# Shaping a minibinder against an SRPBCC family protein

The target was an SRPBCC family protein from Ferrovibrio sp., or possibly one domain of it. The binding site spanned strands, neighbouring loops and a helical stretch, and the binder was a helical miniprotein of 76 residues.

Target sequence: MKSTDAGGDESAFVITRVVDAPRELVWRMYTQADHLKNWFGPKGFPMTHCSMDLRVGGMFHYCLQMPGGGSEMWGRWIFRAIEPPRRLVTVTSFSDAEGGVTRHPLAPGWPLHMLGETLFDDEADGKTRITVTTTALDASEAEIATFKGGFASMTQGWSGTFQQFSDYLATLK

Starting binder sequence: SLEKIIAAAPFFGINGYALLQLIEEVFKKHDKNKGDSKKVKKAIKNLIKFMKLNGISEKDIEKVVKAVEEILKERQ

The predicted pose of the binder on its target:
């Protein structure tokens, strides 16, 4: 049986991590701005602005900026599904300061929107398995090819972000 | 020119955007501070620090830095 996963999508980015916390805490860390600001984003780019409207159709809007000034990096999530404590679905993009959608300024073929699904499953010993799945949303063939070419970069980014997640989680105990 | 840097170590998503911002800062310091290589060198140091902090391999760091330095030579 040669299946490239009849239920799988070769253009989907997937990463899975087990974290040492129950689902309810992991859920709060993903859905409360006061938690997100402590772990979300690359190291060295603290979150300098955030707002959270946690409802379907609502927006999480944020700015990341290197200390001492420098260019602002705005992004946003629009919530499509909120099923606590197990499933969060977002449409994500880069943003301006007013919450408008912007493109990746360096890679013009990068998709304008991405669809993210985050699953939180109970794991043994009170731990949680987080599965992030990301696809290019309403994207051209060229944009999908660019997105697939970015899988290694997204693995690097999420691995660093999950390390920050674990580090921040340790401070909550 | 920036496409060369992306091709040297393809960084997309949030890390790619952050890398772009730091690279643009290097170019801004170079263009604004002709004759003050100290500020350009500090901006390159910050770029390298970011890449190291975020687990980018030494090999990819070298590729990015070389691409940036080549572009700076072209701008002299």
């Amino acid at each position: 049986m040669k299946s490239t996963d009849a239920g799988g999508d070769e253009s989907a980015f997937v990463i899975t991590r087990v974290v040492d916390a129950p689902r309810e805490l992991v859920w709060r860390m993903y859905t409360q701005a006061d938690h997100l600001k402590n772990w979300f984003g690359p190291k060295g780019f603290p979150m300098t602005h955030c707002s959270m409207d946690l409802r379907v159709g609502g927006m999480f809007h944020y700015c990341l900026q290197m200390p001492g000034g420098g260019s602002e990096m705005w992004g946003r999530w629009i919530f499509r599904a909120i099923e606590p404590p197990r499933r969060l679905v977002t449409v994500t993009s880069f943003s301006d300061a007013e919450g408008g959608v912007t493109r990746h300024p360096l890679a013009p073929g990068w998709p304008l929107h991405m669809l993210g699904e985050t699953l939180f499953d109970d794991e043994a010993d009170g731990k949680t398995r987080i599965t992030v799945t990301t696809t290019a949303l309403d994207a051209s063939e060229a944009e999908i090819a660019t997105f697939k070419g970015g899988f290694a970069s997204m693995t690097q980014g999420w691995s660093g972000t999950f390390q920050q997640f674990s580090d921040y989680l340790a401070t909550l105990k | 020119s920036l496409e060369k840097i992306i091709a040297a170590a393809p960084f997309f998503g949030i890390n790619g955007y952050a890398l772009l911002q730091l690279i643009e800062e290097v170019f801004k310091k170079h263009d604004k501070n002709k004759g003050d290589s100290k500020k350009v060198k500090k901006a390159i140091k910050n770029l390298i620090k970011f890449m190291k902090l975020n687990g980018i391999s030494e090999k990819d760091i070298e590729k990015v830095v070389k691409a940036v330095e080549e572009i700076l030579k072209e701008r002299q």

The target's strands contributed Tyr62, Leu64, Met73 and Phe94; its loops, Pro42, Phe45, His104, Leu106 and Trp110; and the helical stretch, Ser153, Gln156 and Gly157. The starting binder met this surface mainly through helix 2 and the preceding loop.

All structures and binding outcomes here were predicted, not measured. Each trial made replacements in the best binder so far, called the reference, and was compared with it.

## Trial 1

The replacements I6T, F12I and K28R were predicted to be harmful. The binder's Ile6 had rested on target Leu106, and its Phe12 on target Ala107, Trp110 and Gly150, while Lys28 had no consistent partner. Smaller side chains may have fitted those surfaces less well, but the variant could not be placed reliably, and the starting design remained the reference.

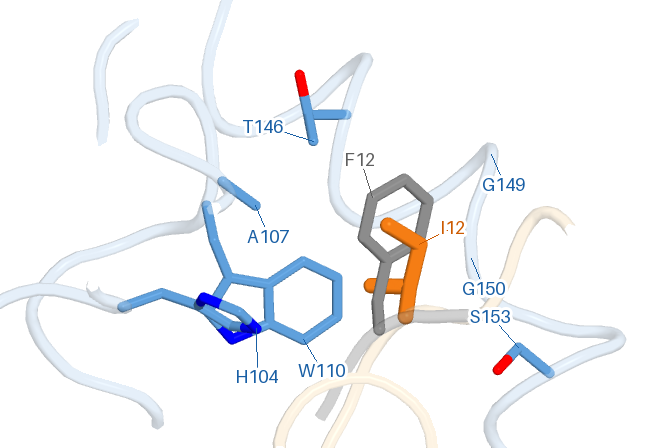
F12I near target Ala107, Trp110 and Gly150, with the old side chain gray, the new one orange and target residues blue. Here and below, any dashes link polar atoms that lie close in one sampled model; the text counts only contacts that most of the models share.

## Trial 2

F11P, F12G and N15L together were predicted to be harmless, though no improvement, so the reference stayed. Binder Gly12 gave up the ring's packing but kept the backbone hydrogen bond to target Ser153. Pro11 now met target Ala107, and Leu15 lay against target Gln156 and Gly157. Either the ring was dispensable or the new contacts made up for it.

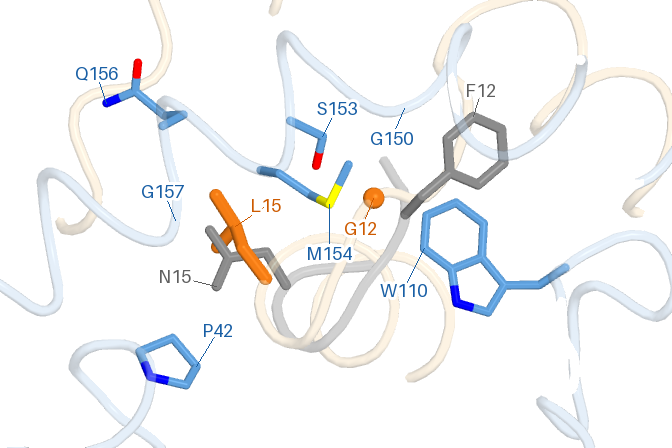
F12G and N15L beside target Trp110, Ser153, Gln156 and Gly157.

## Trial 3

With G16D and Y17F, the modelled interaction got weaker, and the pair was dropped. In binder helix 2, Gly16 had grazed target His104, and Tyr17 had covered target Met73, Phe94 and Pro105. No dependable binding arrangement emerged. Adding a charge close to the target or removing the tyrosine hydroxyl could each have been costly.

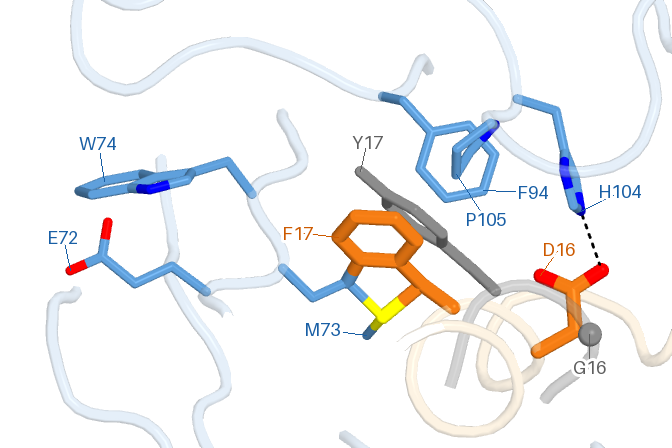
Y17F and G16D near target Met73, Phe94, His104 and Pro105.

## Trial 4

L2F, F12W and I14R brought a predicted loss and were not kept. The variant's position on the target was uncertain. Binder Leu2 and Phe12, both already in contact, became bulkier, while Ile14 had sat against target Pro42, Leu64 and Met73. Arginine plausibly suited that nonpolar patch poorly, because burying a charge strips away its water.

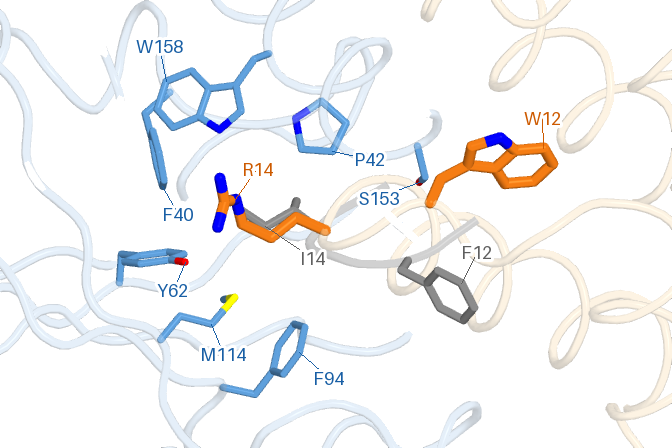
F12W and I14R, laid onto the earlier design's pose, near target Phe40, Pro42, Tyr62 and Ser153.

## Trial 5

F12G and I14L produced a large predicted gain and became the reference. Binder Leu14 kept target Pro42 and Met73, and exchanged Leu64 for Phe40. Leucine branches farther from the backbone than isoleucine and favors helices, which may have improved the fit.

Binder Gly12 retained the backbone hydrogen bond to target Ser153, while neighbouring Phe11 took over the packing on target Ala107 and Trp110. F12G had also appeared in the neutral second trial, which pointed toward Leu14 or the combination, although neither replacement was tested alone.

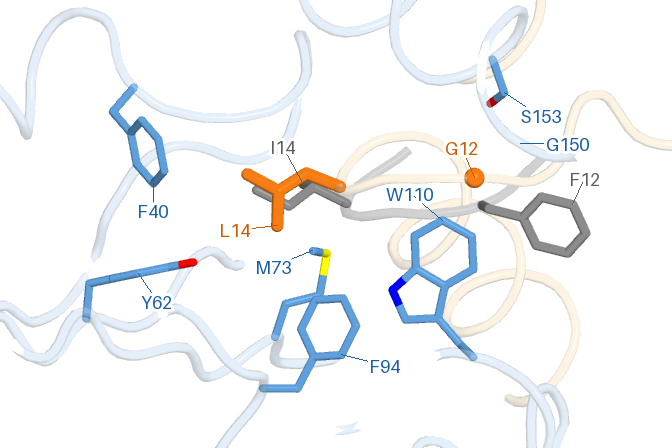
I14L and F12G among target Phe40, Met73, Trp110 and Ser153.

## Trial 6

The set L14M, Y17M and E25S was predicted to be harmful and was discarded. Binder Met14 reached further, adding target Gly41, Tyr62 and Leu64. However, Met17 lost the tyrosine's contact with target His104, and Ser25 lost the glutamate's hydrogen bond to target Ser71. Wider contact at one position did not ensure a better interface overall.

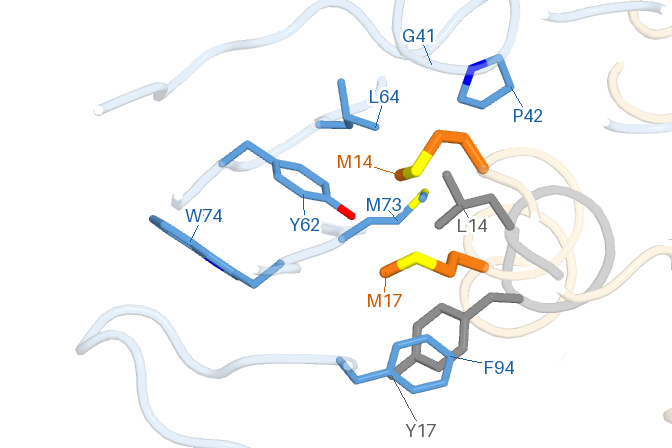
L14M and Y17M near target Pro42, Tyr62, Met73 and Phe94.

## Trial 7

Y17K and G55L made the modelled interaction much weaker, leaving the reference unchanged. Binder Lys17 still lay along target Met73, Phe94 and His104, but brought a charge to a largely nonpolar surface. Binder Gln21 also lost its hydrogen bonds to target His104 and the Glu72 backbone. In the later binder loop, Leu55 kept the backbone hydrogen bond to target Gln156, though it may have strained a turn suited to glycine.

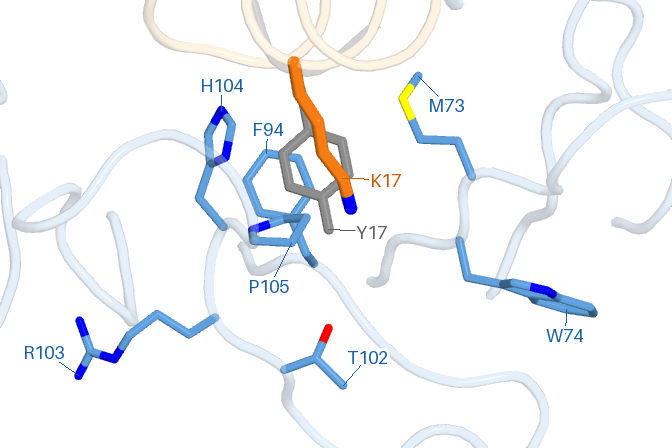
Y17K beside target Met73, Phe94, His104 and Pro105.

## Trial 8

A large predicted loss followed F11L, E24F and L53R, and none was retained. All three binder positions had touched the target: Phe11 at Ala107 and Trp110, Glu24 at His104, and Leu53 at Lys43. Arginine beside that lysine might have been repelled, but without a credible model of the complex the cause stayed unresolved.

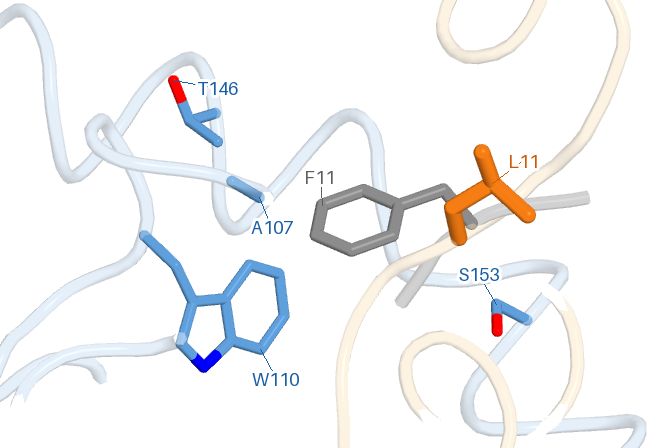
F11L near target Ala107, Trp110, Thr146 and Ser153.

## Trial 9

Y17F, L20T and E24R were predicted to be very harmful, so the reference held. Binder Phe17 and Arg24 both left target His104 for Pro105, and the smaller, more polar Thr20 lost target Ala107. The binder's Gln21 no longer hydrogen-bonded to that histidine, and its Phe11 left target Ala107 and Trp110. Helix 2 seemed to sit differently against this target loop.

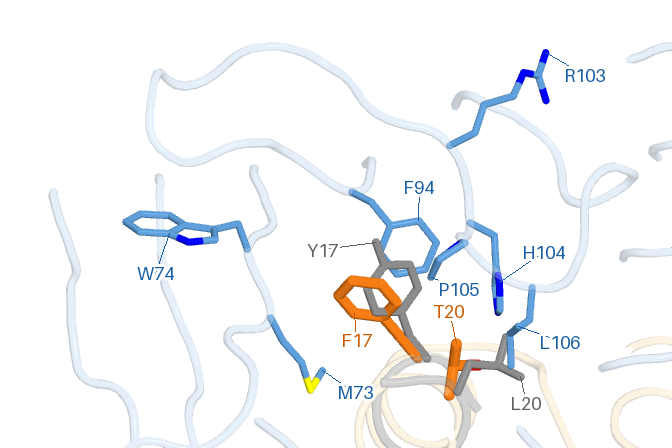
Y17F and L20T against target Phe94, His104, Pro105 and Leu106.

## Trial 10

After F11T and N15R, the modelled interaction was far weaker, and both were set aside. Binder Arg15 formed hydrogen bonds to target Thr161, Gln164 and the Gly157 backbone. Yet Thr11 exchanged packing on target Ala107 and Trp110 for a backbone hydrogen bond to Ser153, and binder Leu20 and Gln21 lost their interactions with target His104 through packing and hydrogen bonding, respectively. The long arginine may have gained partners at the expense of fit elsewhere.

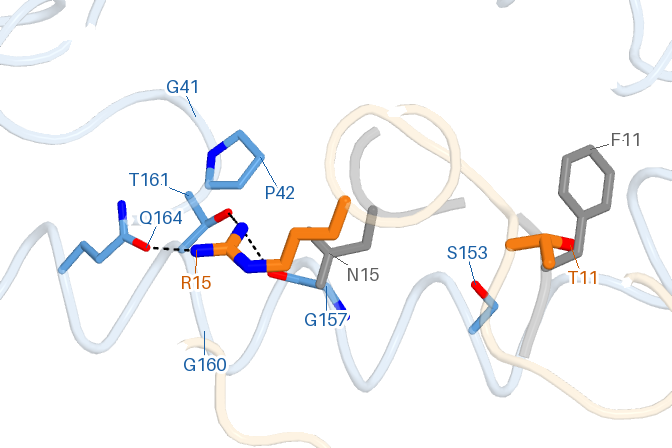
N15R and F11T near target Ser153, Gly157, Thr161 and Gln164.

## Trial 11

L22I, E24K and I56T gave a large predicted loss and went no further. Binder Ile22 preserved packing on target Phe45 and Met66, and Thr56 gained a hydrogen bond to target Gln156. Lys24, however, left target His104 and only brushed Leu106. As in trial 9, charge reversal at binder position 24 accompanied a loss, suggesting that an acid suited it better.

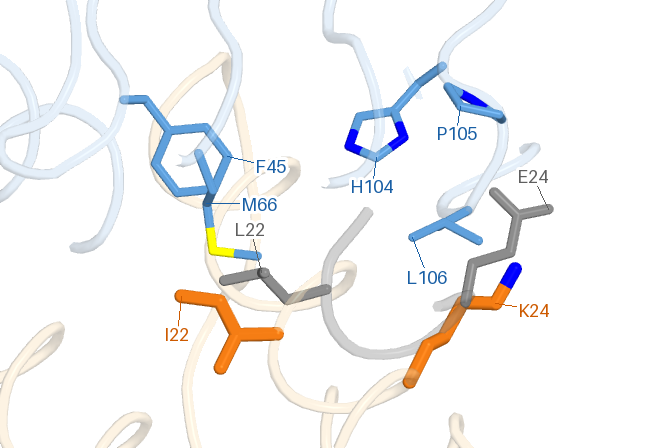
L22I and E24K near target Phe45, Met66, His104 and Leu106.

## Trial 12

The combination F11Y, Y17L and E24V was predicted to be strongly harmful and was rejected. Binder Tyr11 kept target Ala107 but lost Trp110, while Val24 shifted from target His104 to Leu106. Leu17 added target Pro105 and Leu106 to the tyrosine's partners, so lost packing there was no explanation. The ring's shape or hydroxyl may have mattered.

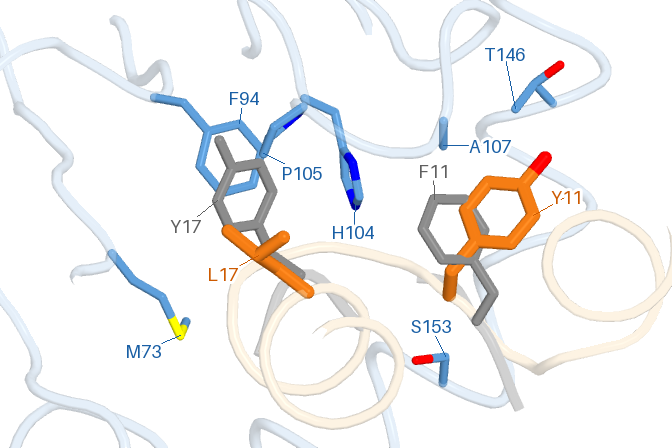
Y17L and F11Y among target Met73, Phe94, His104 and Ala107.

## Trial 13

L2K, N15G and A18V left the modelled interaction much weaker and were not adopted. No trustworthy placement was found. Binder Ala18 had nestled among target Pro42, Phe45 and Met73, where valine may have been too bulky. Glycine could also have destabilized helix 2 where Asn15 had met target Gly157, and lysine was a less natural partner than binder Leu2 for target Leu106.

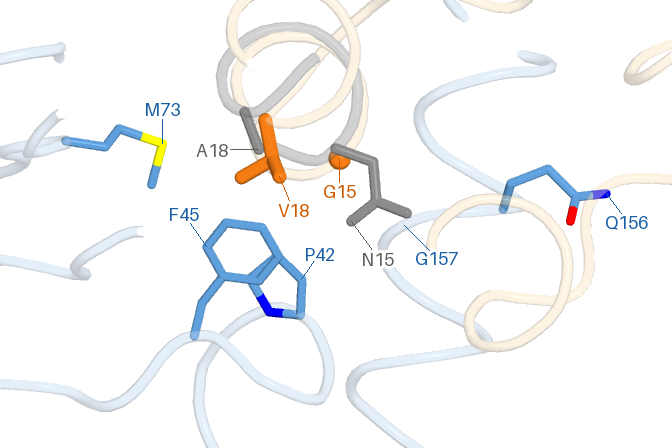
A18V and N15G near target Pro42, Phe45, Met73 and Gly157.

## Trial 14

F11L, G12F and E24D resulted in a predicted loss, and the reference stood. The restored binder Phe12 packed on target Ala107, Trp110, Thr146 and Gly150, while Leu11 merely skimmed Ser153. Asp24 moved from target His104 to Leu106, and binder Ala18 lost target Pro42. The outcome fitted a preference for glycine at position 12, without isolating it.

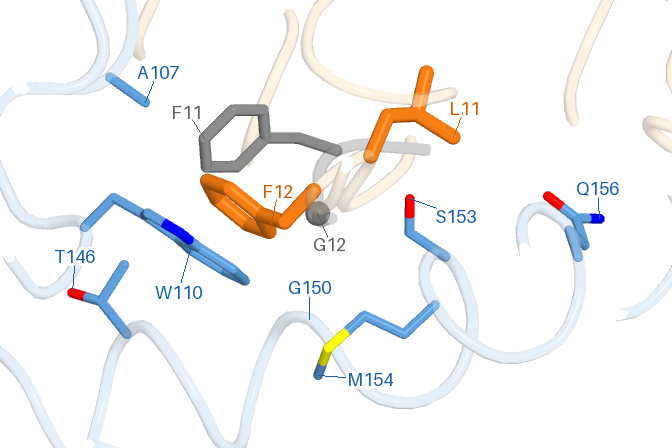
G12F and F11L beside target Ala107, Trp110, Gly150 and Ser153.

## Trial 15

A9Y, N46M and I71V were predicted to be helpful and formed the new reference. Their own contacts explained little: binder Tyr9 grazed target Ser153 and Gln156, Met46 lost the asparagine's packing on target Met66 and just reached Pro67, and Val71 stayed clear.

Elsewhere, binder Leu14 gained target Tyr62 and Leu64, and Asn15 gained target Pro42, while Phe11 left target Ala107 and Trp110. The binder may have settled differently, though similar Leu14 contacts had appeared in losing variants.

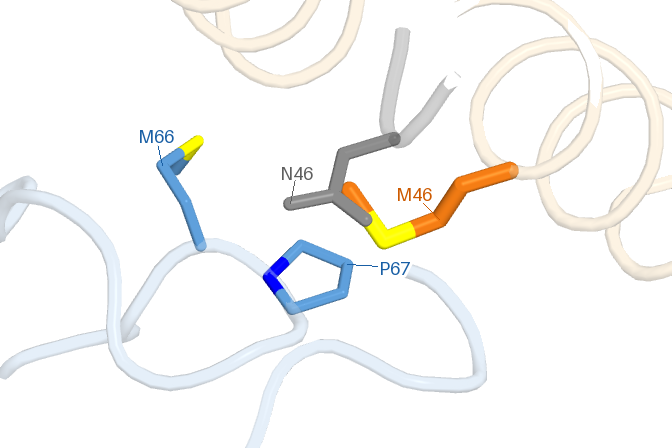
N46M beside target Met66 and Pro67.

## Trial 16

With F11V, Q21M and E24D, the modelled interaction got stronger, and all three were carried forward. Binder Met21 gave up glutamine's hydrogen bonds to target Ser71, His104 and the Glu72 backbone, but packed across Phe45, Met66, Ser71, Met73, His104 and Leu106. A flexible nonpolar chain plausibly suited this mostly hydrophobic groove. Binder Val11, like the phenylalanine before it, touched the target only lightly, and Asp24 kept the glutamate's contact with target Leu106. No single replacement could be credited.

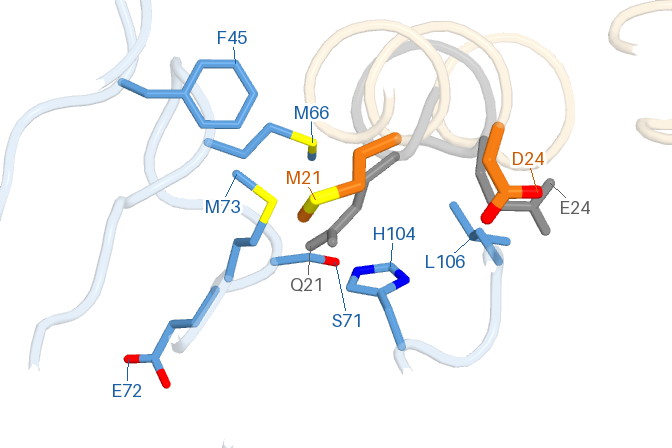
Q21M and E24D among target Phe45, Met66, Met73, His104 and Leu106.

## What the target wants from a binder

The design from trial 16 was the best overall, with a confidently modelled interface and a large predicted gain over the start. It carried A9Y, F11V, F12G, I14L, Q21M, E24D, N46M and I71V.

Final binder sequence: SLEKIIAAYPVGGLNGYALLMLIDEVFKKHDKNKGDSKKVKKAIKMLIKFMKLNGISEKDIEKVVKAVEEVLKERQ

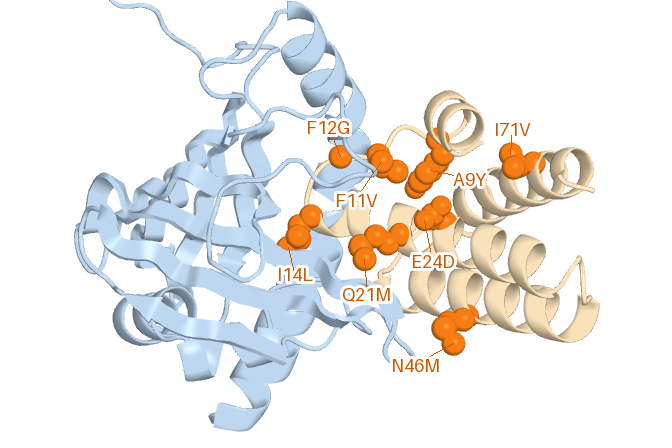
The final complex, with the target pale blue, the binder pale orange and side chains that differ from the start as orange spheres.

The predictions favored a largely nonpolar face on binder helix 2. Leucine at 14 met target Phe40, Tyr62, Leu64 and Met73, and tyrosine at 17 met Phe94, Leu106, Ala107 and Trp110. A small alanine at 18, methionine at 21 and leucine at 22 gathered around target Phe45, supported by Phe50 from binder helix 3.

Around that core, they favored binder Gly12, whose backbone bonded to target Ser153, Asn15 bonding to target Gly157 and Thr161, and an acid at 24. Binder Asn54 and Gly55 added backbone hydrogen bonds to target Gln156. Position 11 did not ultimately need a ring.

Since replacements always came in groups, the cautions remained inferences. The predictions argued against positive charge at binder positions 14, 15, 17 and 24, extra bulk at 12 or 18, and any of the tested substitutes for Tyr17.